# An antibody Fv against a DUF982 domain-containing protein

The target is a DUF982 domain-containing protein, and the binder is an antibody Fv. All structures and outcomes here come from computation, and none has been measured.

Target: MADKRFATPLYVADGPRMIREIACLEDAIDFLETLREPVNGTVHDTALKACYRAASGLLAIEHGRRAFESFAMMSRLLEDVPPQPWKIPQEAGAGGGAAA

Starting design: VH: QVQLQQSDAELVKPGASVKISCKASGYDFTAISMHWAKQKPEQGLEWIGYIKPRRGEAKYNEKFKGKATLTADKSSSTAYMQLNSLTSEDSAVYFCKRFFPDHWGQGTTLTVSS VL: DIQMTQSPASLSVSVGETVTITCRASENINNYLAWYQQKQGKSPQLLVYAASLLEDGVPSRFSGSGSGTQYSLKINSLQSEDFGSYYCQHSYSNPYTFGGGTRLEIK

Backbone model:
């Protein structure tokens, strides 16, 4: 099955030194299911349920993206990766809008 | 409609191994982790572990490492739990469940003869 | 491992009464707590997740509350179909431990 891709990726902190690209619903779900930092369970599970509903076709893919973005913002995980077309990694996807 | 169909009840001898299956339908099997739990009669539930079918990653309750092996076959949308070196303590009902949104298989009763 | 102490172990109540079941975690589980109902001979079914969020299709007479180490499931105006066993489970860290259960009998 093809991944359920976002129009633009999100970037989140993955531990103290790493940034992870979240380019599809499956990436978001994988991150939420394997998150090891103590994040409030209500915030976490609200985002996870929205991502599952989107992956099941009950919500739009971009609705799941916005839910994950809100989770990442509230959890202080969202990284603002500026668009730098001459430096965008080949596997990072298109450099588009900034994250909020 | 989401379904998790588990394999039939098993009656086995001590020392044997068994492989319980959990066939998923009605949703994207690869998108959501599959958890396993054990319930003995008149006792509570124990979490065994999960498998993430997308990449085959499994995590285990330390109590069940060496006892249980979790696998998934994406082509058949089926999760498996193998239980090794069976003893009477392994006699129980075993459930698979989708992590979230909630859905449980019907349970597989394992009886290990004495 | 985080231990989940669930009380009471059993309870007999009449239809129409209000019931509270509690779950205490040995350490902070930060609202990573679910409540399940299991009727005899059936698989468990989720009632509440994230301590206080009601699963779709669950009657509003069920509610969850709590934070930190102390959590409760409340059933208002008990119905005859509510009998069975109730379990809490945390999903904060491996292993995802269940509480010992509460058997609810209706008279």
């Amino acid at each position: 099955m093809a991944d359920k891709r976002f129009a633009t990726p999100l970037y989140v902190a993955d531990g103290p030194r790493m940034i992870r690209e979240i380019a599809c619903l499956e990436d978001a779900i994988d991150f939420l299911e394997t998150l090891r930092e103590p994040v409030n369970g209500t915030v976490h599970d609200t985002a996870l349920k929205a991502c599952y509903r989107a992956a099941s076709g009950l919500l739009a893919i971009e609705h799941g993206r916005r839910a994950f973005e809100s989770f990442a913002m509230m959890s202080r995980l969202l990284e603002d990766v500026p668009p730098q077309p001459w430096k965008i990694p080949q596997e990072a996807g298109a450099g588009g809008g900034a994250a909020a | 409609q989401v379904q998790l169909q588990q394999s039939d009840a098993e009656l086995v001898k001590p020392g044997a191994s068994v492989k319980i299956s959990c066939k998923a339908s009605g949703y994207d099997f690869t998108a959501i982790s599959m958890h396993w739990a054990k319930q003995k009669p008149e006792q509570g539930l124990e979490w065994i572990g999960y498998i993430k079918p997308r990449r085959g990653e499994a995590k285990y309750n330390e109590k069940f490492k060496g006892k249980a092996t979790l696998t998934a076959d994406k082509s058949s949308s089926t999760a498996y739990m193998q239980l090794n070196s069976l003893t009477s303590e392994d006699s129980a009902v075993y459930f698979c469940k989708r992590f979230f949104p909630d859905h449980w298989g019907q349970g597989t009763t394992l009886t290990v003869s004495s | 491992d985080i231990q989940m102490t669930q009380s009471p172990a059993s309870l007999s109540v009449s239809v129409g009464e209000t019931v509270t079941i509690t779950c205490r975690a040995s350490e902070n589980i930060n609202n990573y707590l679910a409540w399940y109902q299991q009727k005899q001979g059936k698989s468990p079914q989720l009632l509440v997740y994230a301590a206080s969020l009601l699963e779709d299709g669950v009657p509003s007479r069920f509610s969850g509350s709590g934070s930190g180490t102390q959590y409760s499931l409340k059933i208002n105006s008990l119905q005859s179909e509510d009998f069975g066993s109730y379990y809490c489970q945390h999903s904060y860290s491996n292993p995802y431990t269940f509480g010992g259960g509460t058997r609810l009998e209706i008279k």

Numbering is sequential along each chain. The Fv sits on a largely helical face of the target. The heavy-chain CDR-H1 and CDR-H2 loops meet an acidic stretch from target Glu26 to Glu33, while CDR-H3 rests on target Leu48, Lys49 and Tyr52. The light chain covers the target loop around Val39 and the following helix, from Gly41 to Arg53.

Each round mutates the template, the best design so far, which is initially the starting design.

## CDR-L2 and the helix at target Thr42

Round 1 tests light-chain Ala50Phe, and predicted binding is far weaker. In the template, Ala50 nestles against target Thr42 and Asp45, and its backbone hydrogen-bonds to Thr42. The variant cannot be placed reliably, probably because a phenyl ring does not fit so close to the helix.

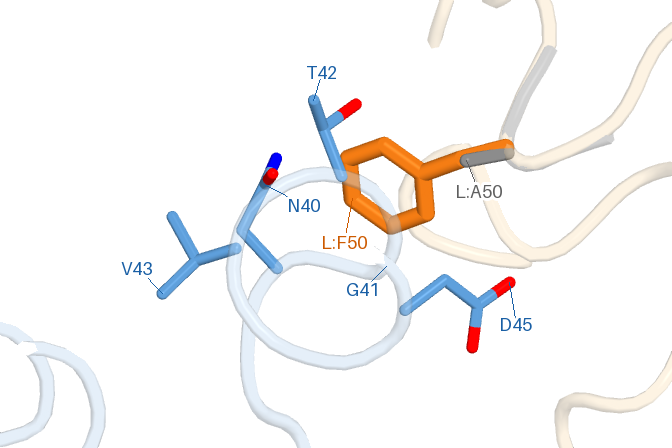
Light-chain Ala50Phe overlaid on the template pose near target Thr42 and Asp45, with the old side chain gray, the new one orange and target residues blue. Throughout, dashed lines are the polar contacts of just the one model drawn; the text goes by what most predictions agree on, which may be fewer bonds.

Round 2 pairs light-chain Ala50His with light-chain Asp56Trp, and the calculation strongly disfavors the pair. No dependable pose emerges. Histidine brings another ring to Thr42, while tryptophan removes the carboxylate that formed salt bridges with target Lys49 and Arg53. Either could be responsible.

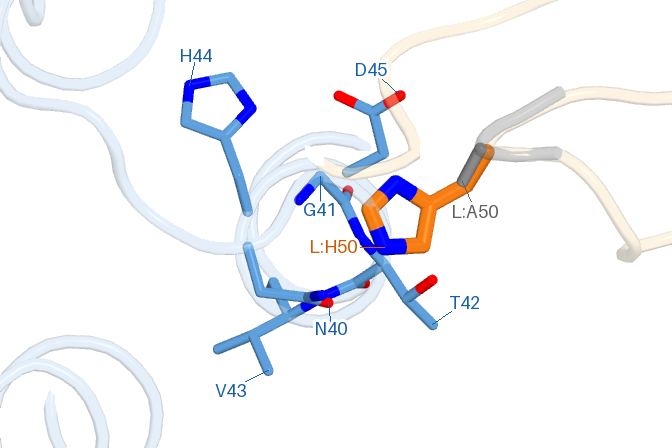
Light-chain Ala50His overlaid on the template pose, with target Asn40 through Asp45.

With light-chain Ala50Asn in round 3, computed binding drops sharply. An amide could in principle hydrogen-bond to Thr42 or Asp45, yet the complex is left uncertain. Polarity apparently does not make up for added size.

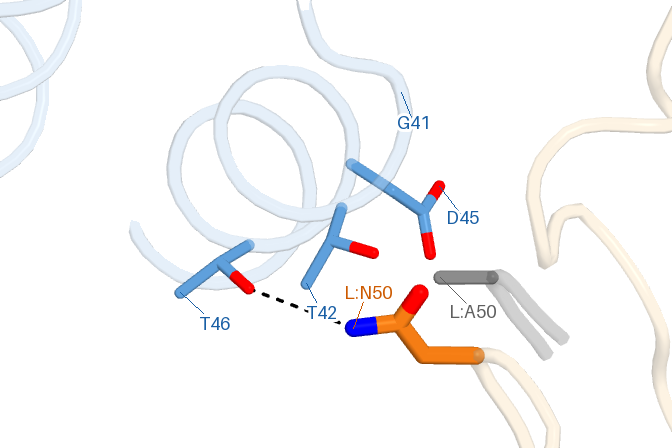
Light-chain Ala50Asn beside target Gly41, Thr42, Asp45 and Thr46.

## Around target Tyr52 and Asp45

In round 4, heavy-chain Ala31Gly has a large negative predicted effect. This CDR-H1 alanine only grazes target Ile29, Tyr52 and Ala55, so its contacts do not explain why the pose becomes unreliable. Glycine may make the loop too flexible.

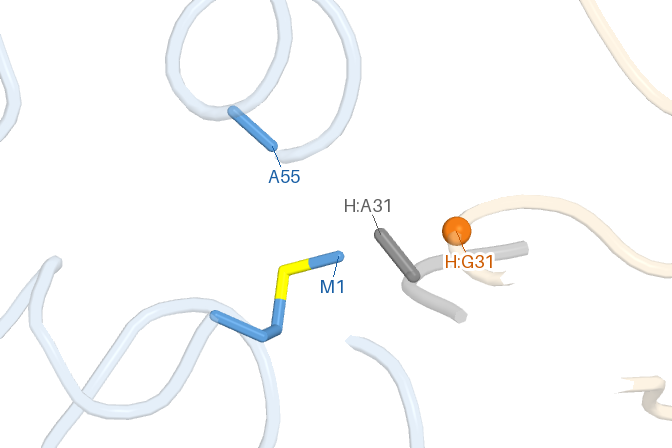
Heavy-chain Ala31Gly with target Met1 and Ala55.

Round 5 makes light-chain Tyr49Gln, which underperforms in silico. The framework tyrosine lies against target Asp45 and Lys49 and hydrogen-bonds to the lysine, whereas glutamine hardly reaches either. Heavy-chain Ile32 also loses its packing on target Tyr52, and light-chain Asp56 its salt bridge to Arg53. The broad ring seems to help seat the Fv on this helix.

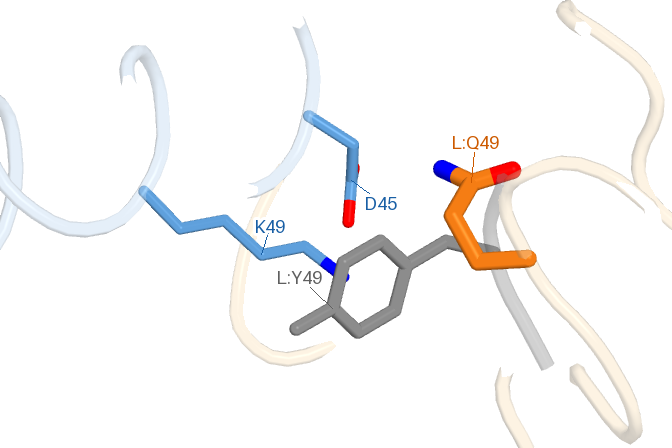
Light-chain Tyr49Gln facing target Asp45 and Lys49.

Round 6 takes light-chain Ala50His alone, and predicted binding is much weaker. The alanine's snug fit on Thr42 and Asp45 gives way to an unresolved complex. Histidine is thus enough for a loss like that of round 2, leaving the effect of Asp56Trp unknown.

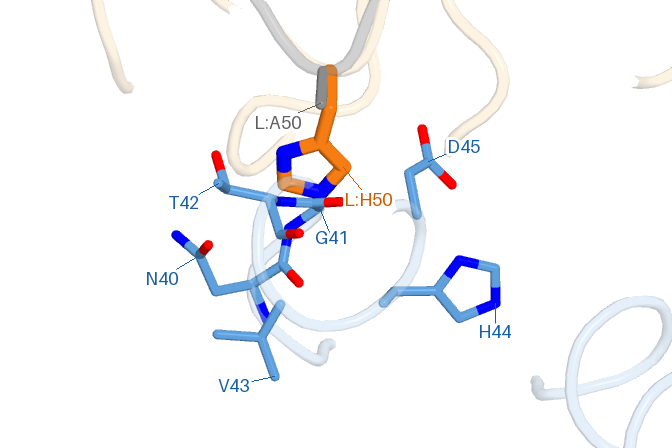
Light-chain Ala50His overlaid on the template pose near target Gly41, Thr42 and Asp45.

## The acidic stretch and neighboring contacts

Heavy-chain Arg54Tyr, in round 7, is heavily disfavored by the calculation. The arginine forms salt bridges with target Asp3 and Asp27, lies along Glu26 and hydrogen-bonds to its backbone. The tyrosine variant finds no convincing placement, likely because a neutral ring cannot replace a long cation among these carboxylates.

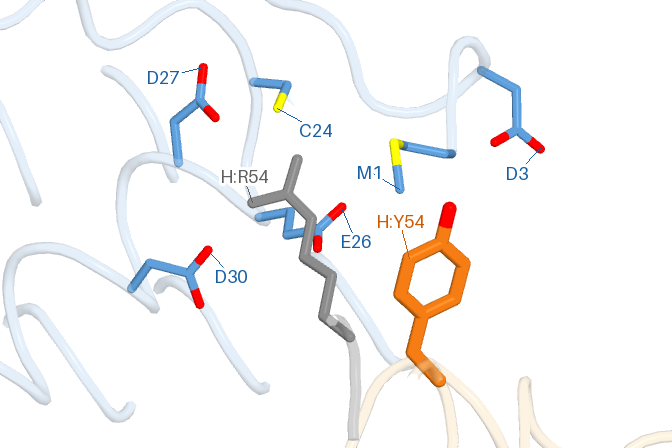
Heavy-chain Arg54Tyr among target Asp3, Glu26, Asp27 and Asp30.

Round 8 combines heavy-chain Phe99Leu with light-chain Tyr49Asn, and computed binding goes far down. Phe99 rests on target Glu33 and Leu48, and Tyr49 on Asp45 and Lys49. With both rings replaced by smaller groups, the pose is uncertain. Round 5 makes the tyrosine a suspect, but the two effects cannot be separated.

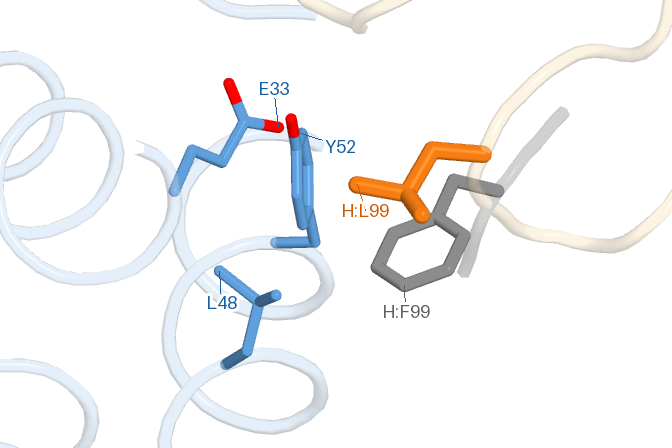
Heavy-chain Phe99Leu with target Glu33, Leu48 and Tyr52.

For heavy-chain Lys52Glu in round 9, the predicted effect is strongly negative. The lysine makes salt bridges with target Asp30 and Glu33, and also packs against Asp30 and hydrogen-bonds to its backbone. Glutamate puts a negative charge beside both acids, and repulsion plausibly explains the lack of a credible pose.

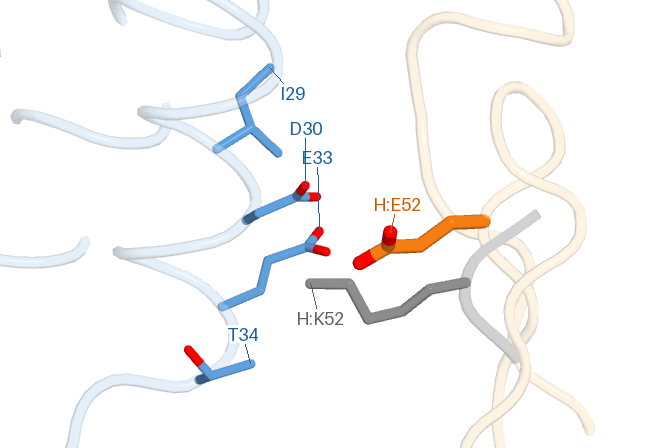
Heavy-chain Lys52Glu near target Asp30 and Glu33.

Round 10 joins heavy-chain Arg54His to light-chain Tyr32Trp, and the pair badly underperforms in silico. Histidine is shorter than arginine and mostly neutral, a poor match for Asp3 and Asp27. Tryptophan lacks the hydroxyl of Tyr32, which hydrogen-bonds to the target Val39 backbone and lies against Asn40, Gly41 and His44. No reliable complex is available to apportion the loss.

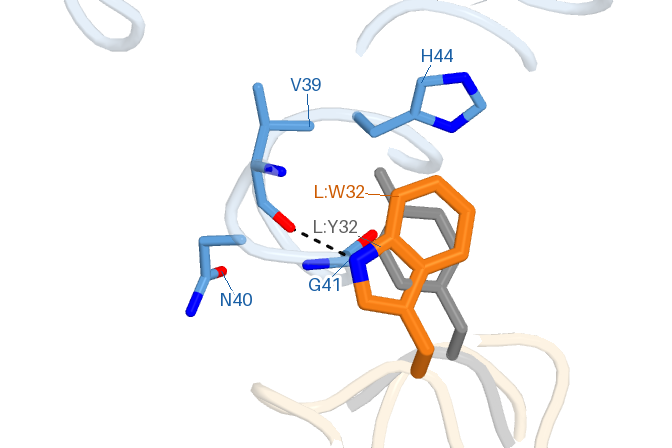
Light-chain Tyr32Trp with target Val39, Asn40, Gly41 and His44.

Round 11 brings heavy-chain Ser33Gly and Arg54Asp together, and predicted binding is far weaker. Glycine removes the hydroxyl that hydrogen-bonds to target Glu33, and aspartate reverses the charge facing Asp3 and Asp27. Repulsion is a likely contributor, though the pose is undetermined and neither mutation is tested alone.

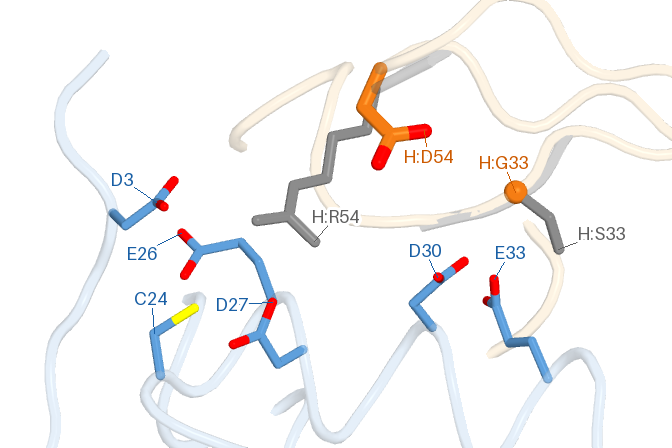
Heavy-chain Arg54Asp and Ser33Gly overlaid on the template pose, with target Asp3, Asp27, Asp30 and Glu33.

## CDR-L2 against target Thr42 and Asp45

In round 12, light-chain Ala50Met sends computed binding steeply down. Methionine is flexible and unbranched, yet it too yields no trustworthy fit against Thr42 and Asp45.

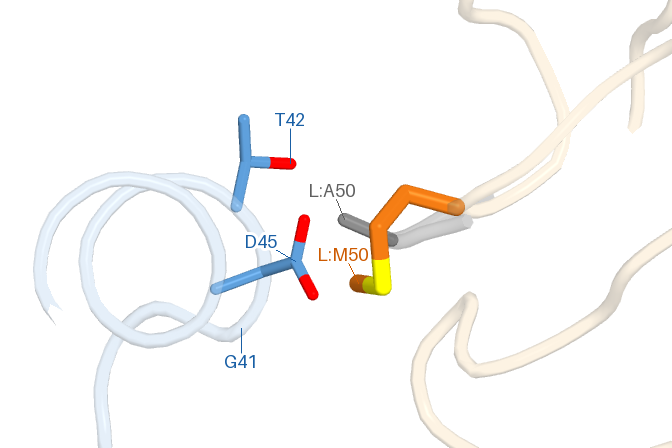
Light-chain Ala50Met beside target Gly41, Thr42 and Asp45.

In round 13, light-chain Ala50Gly sends computed binding up, and the variant becomes the template. The methyl packing disappears, but the backbone now hydrogen-bonds to Asp45 as well as Thr42, and light-chain Asn31 settles against target Asn40 and Gly41. Backbone-mediated hydrogen bonds are lost from heavy-chain Ser33, Lys52 and Arg54 to target Glu33, Asp30 and Glu26, respectively. Removing the side chain probably lets the light chain approach more closely, which would also explain why every larger residue fares poorly.

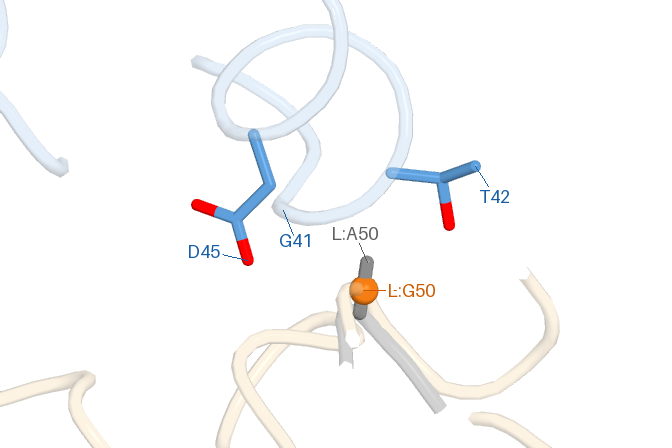
Light-chain Ala50Gly beside target Gly41, Thr42 and Asp45.

## CDR-H1 and CDR-H3 around target Glu33 and Tyr52

Round 14 tries heavy-chain Ser33Met, and predicted binding is essentially unchanged. The hydrogen bond to target Glu33 becomes packing against the same residue. Heavy-chain Phe99 gains contact with target Leu48, and light-chain Leu53 with Thr46. The exchange appears even, and the template keeps serine.

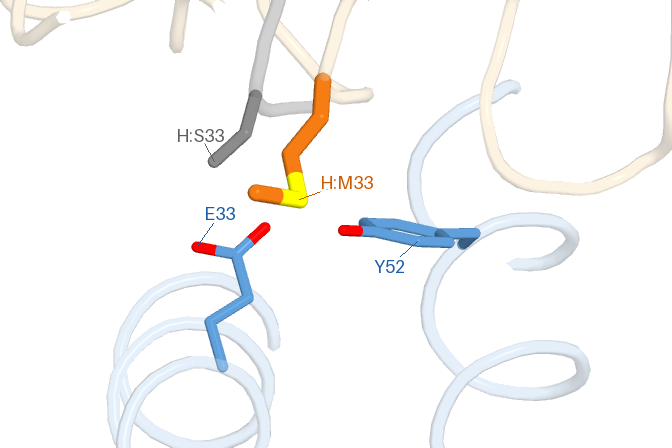
Heavy-chain Ser33Met with target Glu33 and Tyr52.

Round 15 combines heavy-chain Ile32Leu and Pro101Leu, and the calculation favors the pair, so both enter the template. Leu32 rests on target Tyr52 as isoleucine did. Pro101 only brushes Arg53 in the preceding template, whereas Leu101 lies against Lys49 and Tyr52. Light-chain Leu53 gains contact with Thr46, while heavy-chain Phe100 loses Leu48 and Tyr52, and light-chain Asp56 loses its salt bridge to Lys49. Leucine plausibly suits the tyrosine ring and the lysine's aliphatic stem, but neither mutation can be credited alone.

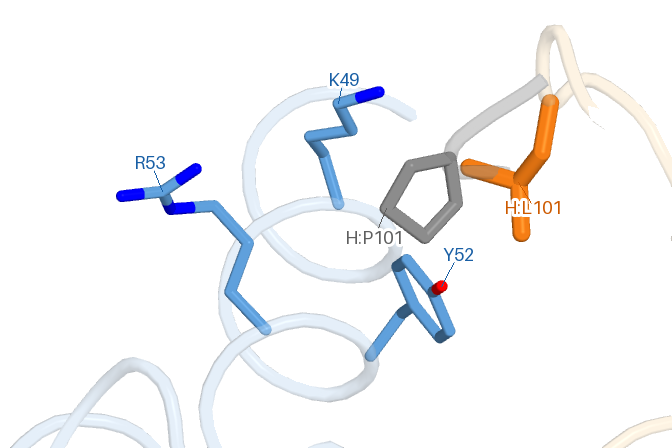
Heavy-chain Pro101Leu with target Lys49, Tyr52 and Arg53.

## Charged partners at target Lys49 and Asp30

Light-chain Glu55Ile, in round 16, has a large negative predicted effect. The glutamate forms a salt bridge with target Lys49, which Asp56 no longer engages. Isoleucine cannot pair with that charge, a likely reason the complex becomes uncertain.

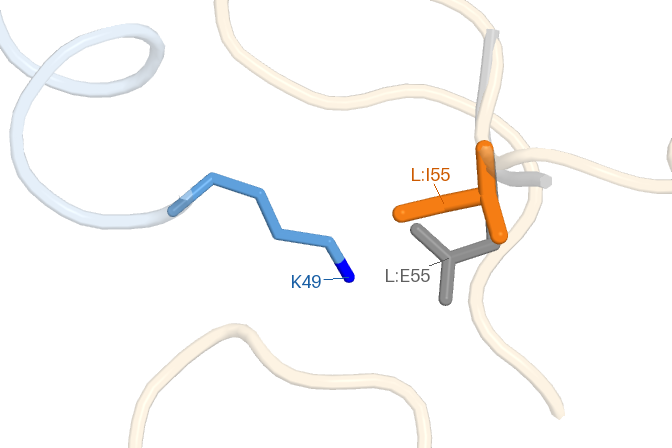
Light-chain Glu55Ile overlaid on the template pose beside target Lys49.

Round 17 makes heavy-chain Lys52Asn, which outperforms the template in silico and is kept. Salt bridges to target Asp30 and Glu33 give way to a hydrogen bond with Asp30. Heavy-chain Phe100 gains packing on target Asp45 and Leu48, plus a backbone hydrogen bond to Lys49. A compact neutral donor may let CDR-H3 seat better while avoiding the repulsion inferred for glutamate, so positive charge appears dispensable here.

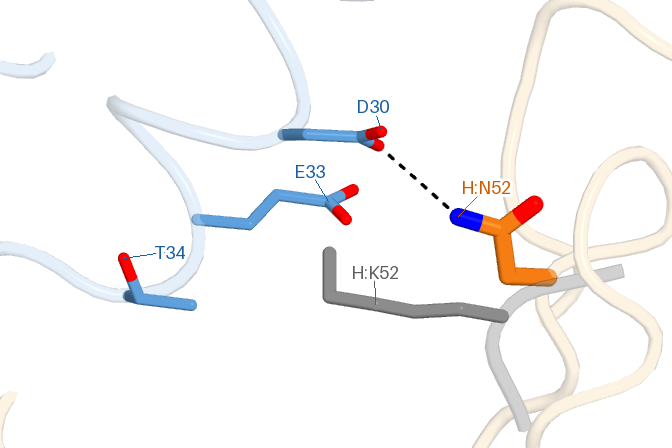
Heavy-chain Lys52Asn near target Asp30, Glu33 and Thr34.

## What the target wants from a binder

The best design carries light-chain Ala50Gly and heavy-chain Ile32Leu, Lys52Asn and Pro101Leu. Its predicted binding is far stronger than that of the start, with a confidently modelled interface.

Final design: VH: QVQLQQSDAELVKPGASVKISCKASGYDFTALSMHWAKQKPEQGLEWIGYINPRRGEAKYNEKFKGKATLTADKSSSTAYMQLNSLTSEDSAVYFCKRFFLDHWGQGTTLTVSS VL: DIQMTQSPASLSVSVGETVTITCRASENINNYLAWYQQKQGKSPQLLVYGASLLEDGVPSRFSGSGSGTQYSLKINSLQSEDFGSYYCQHSYSNPYTFGGGTRLEIK

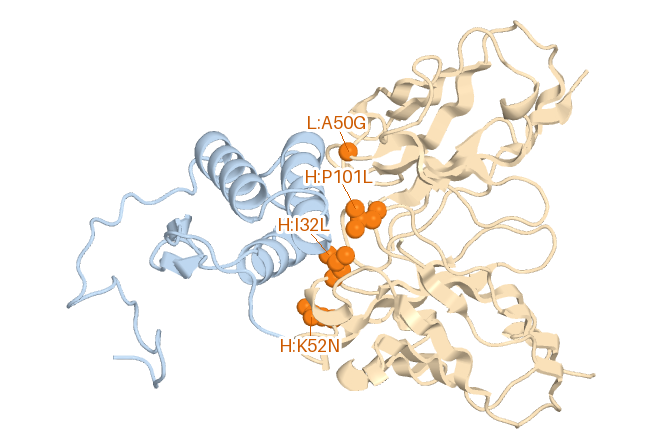
The final complex, with the target pale blue, the binder pale orange and side chains that differ from the start as orange spheres.

At the target's acidic stretch, the predictions favor arginine at heavy-chain 54, which now pairs with Asp3, Asp27 and Asp30. Heavy-chain 52 does best with a small neutral hydrogen-bond donor, and heavy-chain 33 accepts serine or methionine. Around target Lys49 and Tyr52, the favored design presents hydrophobic side chains: heavy-chain Leu32, Phe100 and Leu101.

On the light chain, the predictions favor glycine at 50, with its backbone against target Thr42 and Asp45, tyrosine at 49 across Asp45 and Lys49, and glutamate at 55 to pair with Lys49. Light-chain Asn30, Asn31 and Tyr32 hold the target's Val39 region, although none is tested alone.

The calculations argue against anything larger than alanine at light-chain 50, shrinking light-chain Tyr49, removing the charge of light-chain Glu55, replacing heavy-chain Arg54, placing an acid at heavy-chain 52, or putting glycine at heavy-chain 31.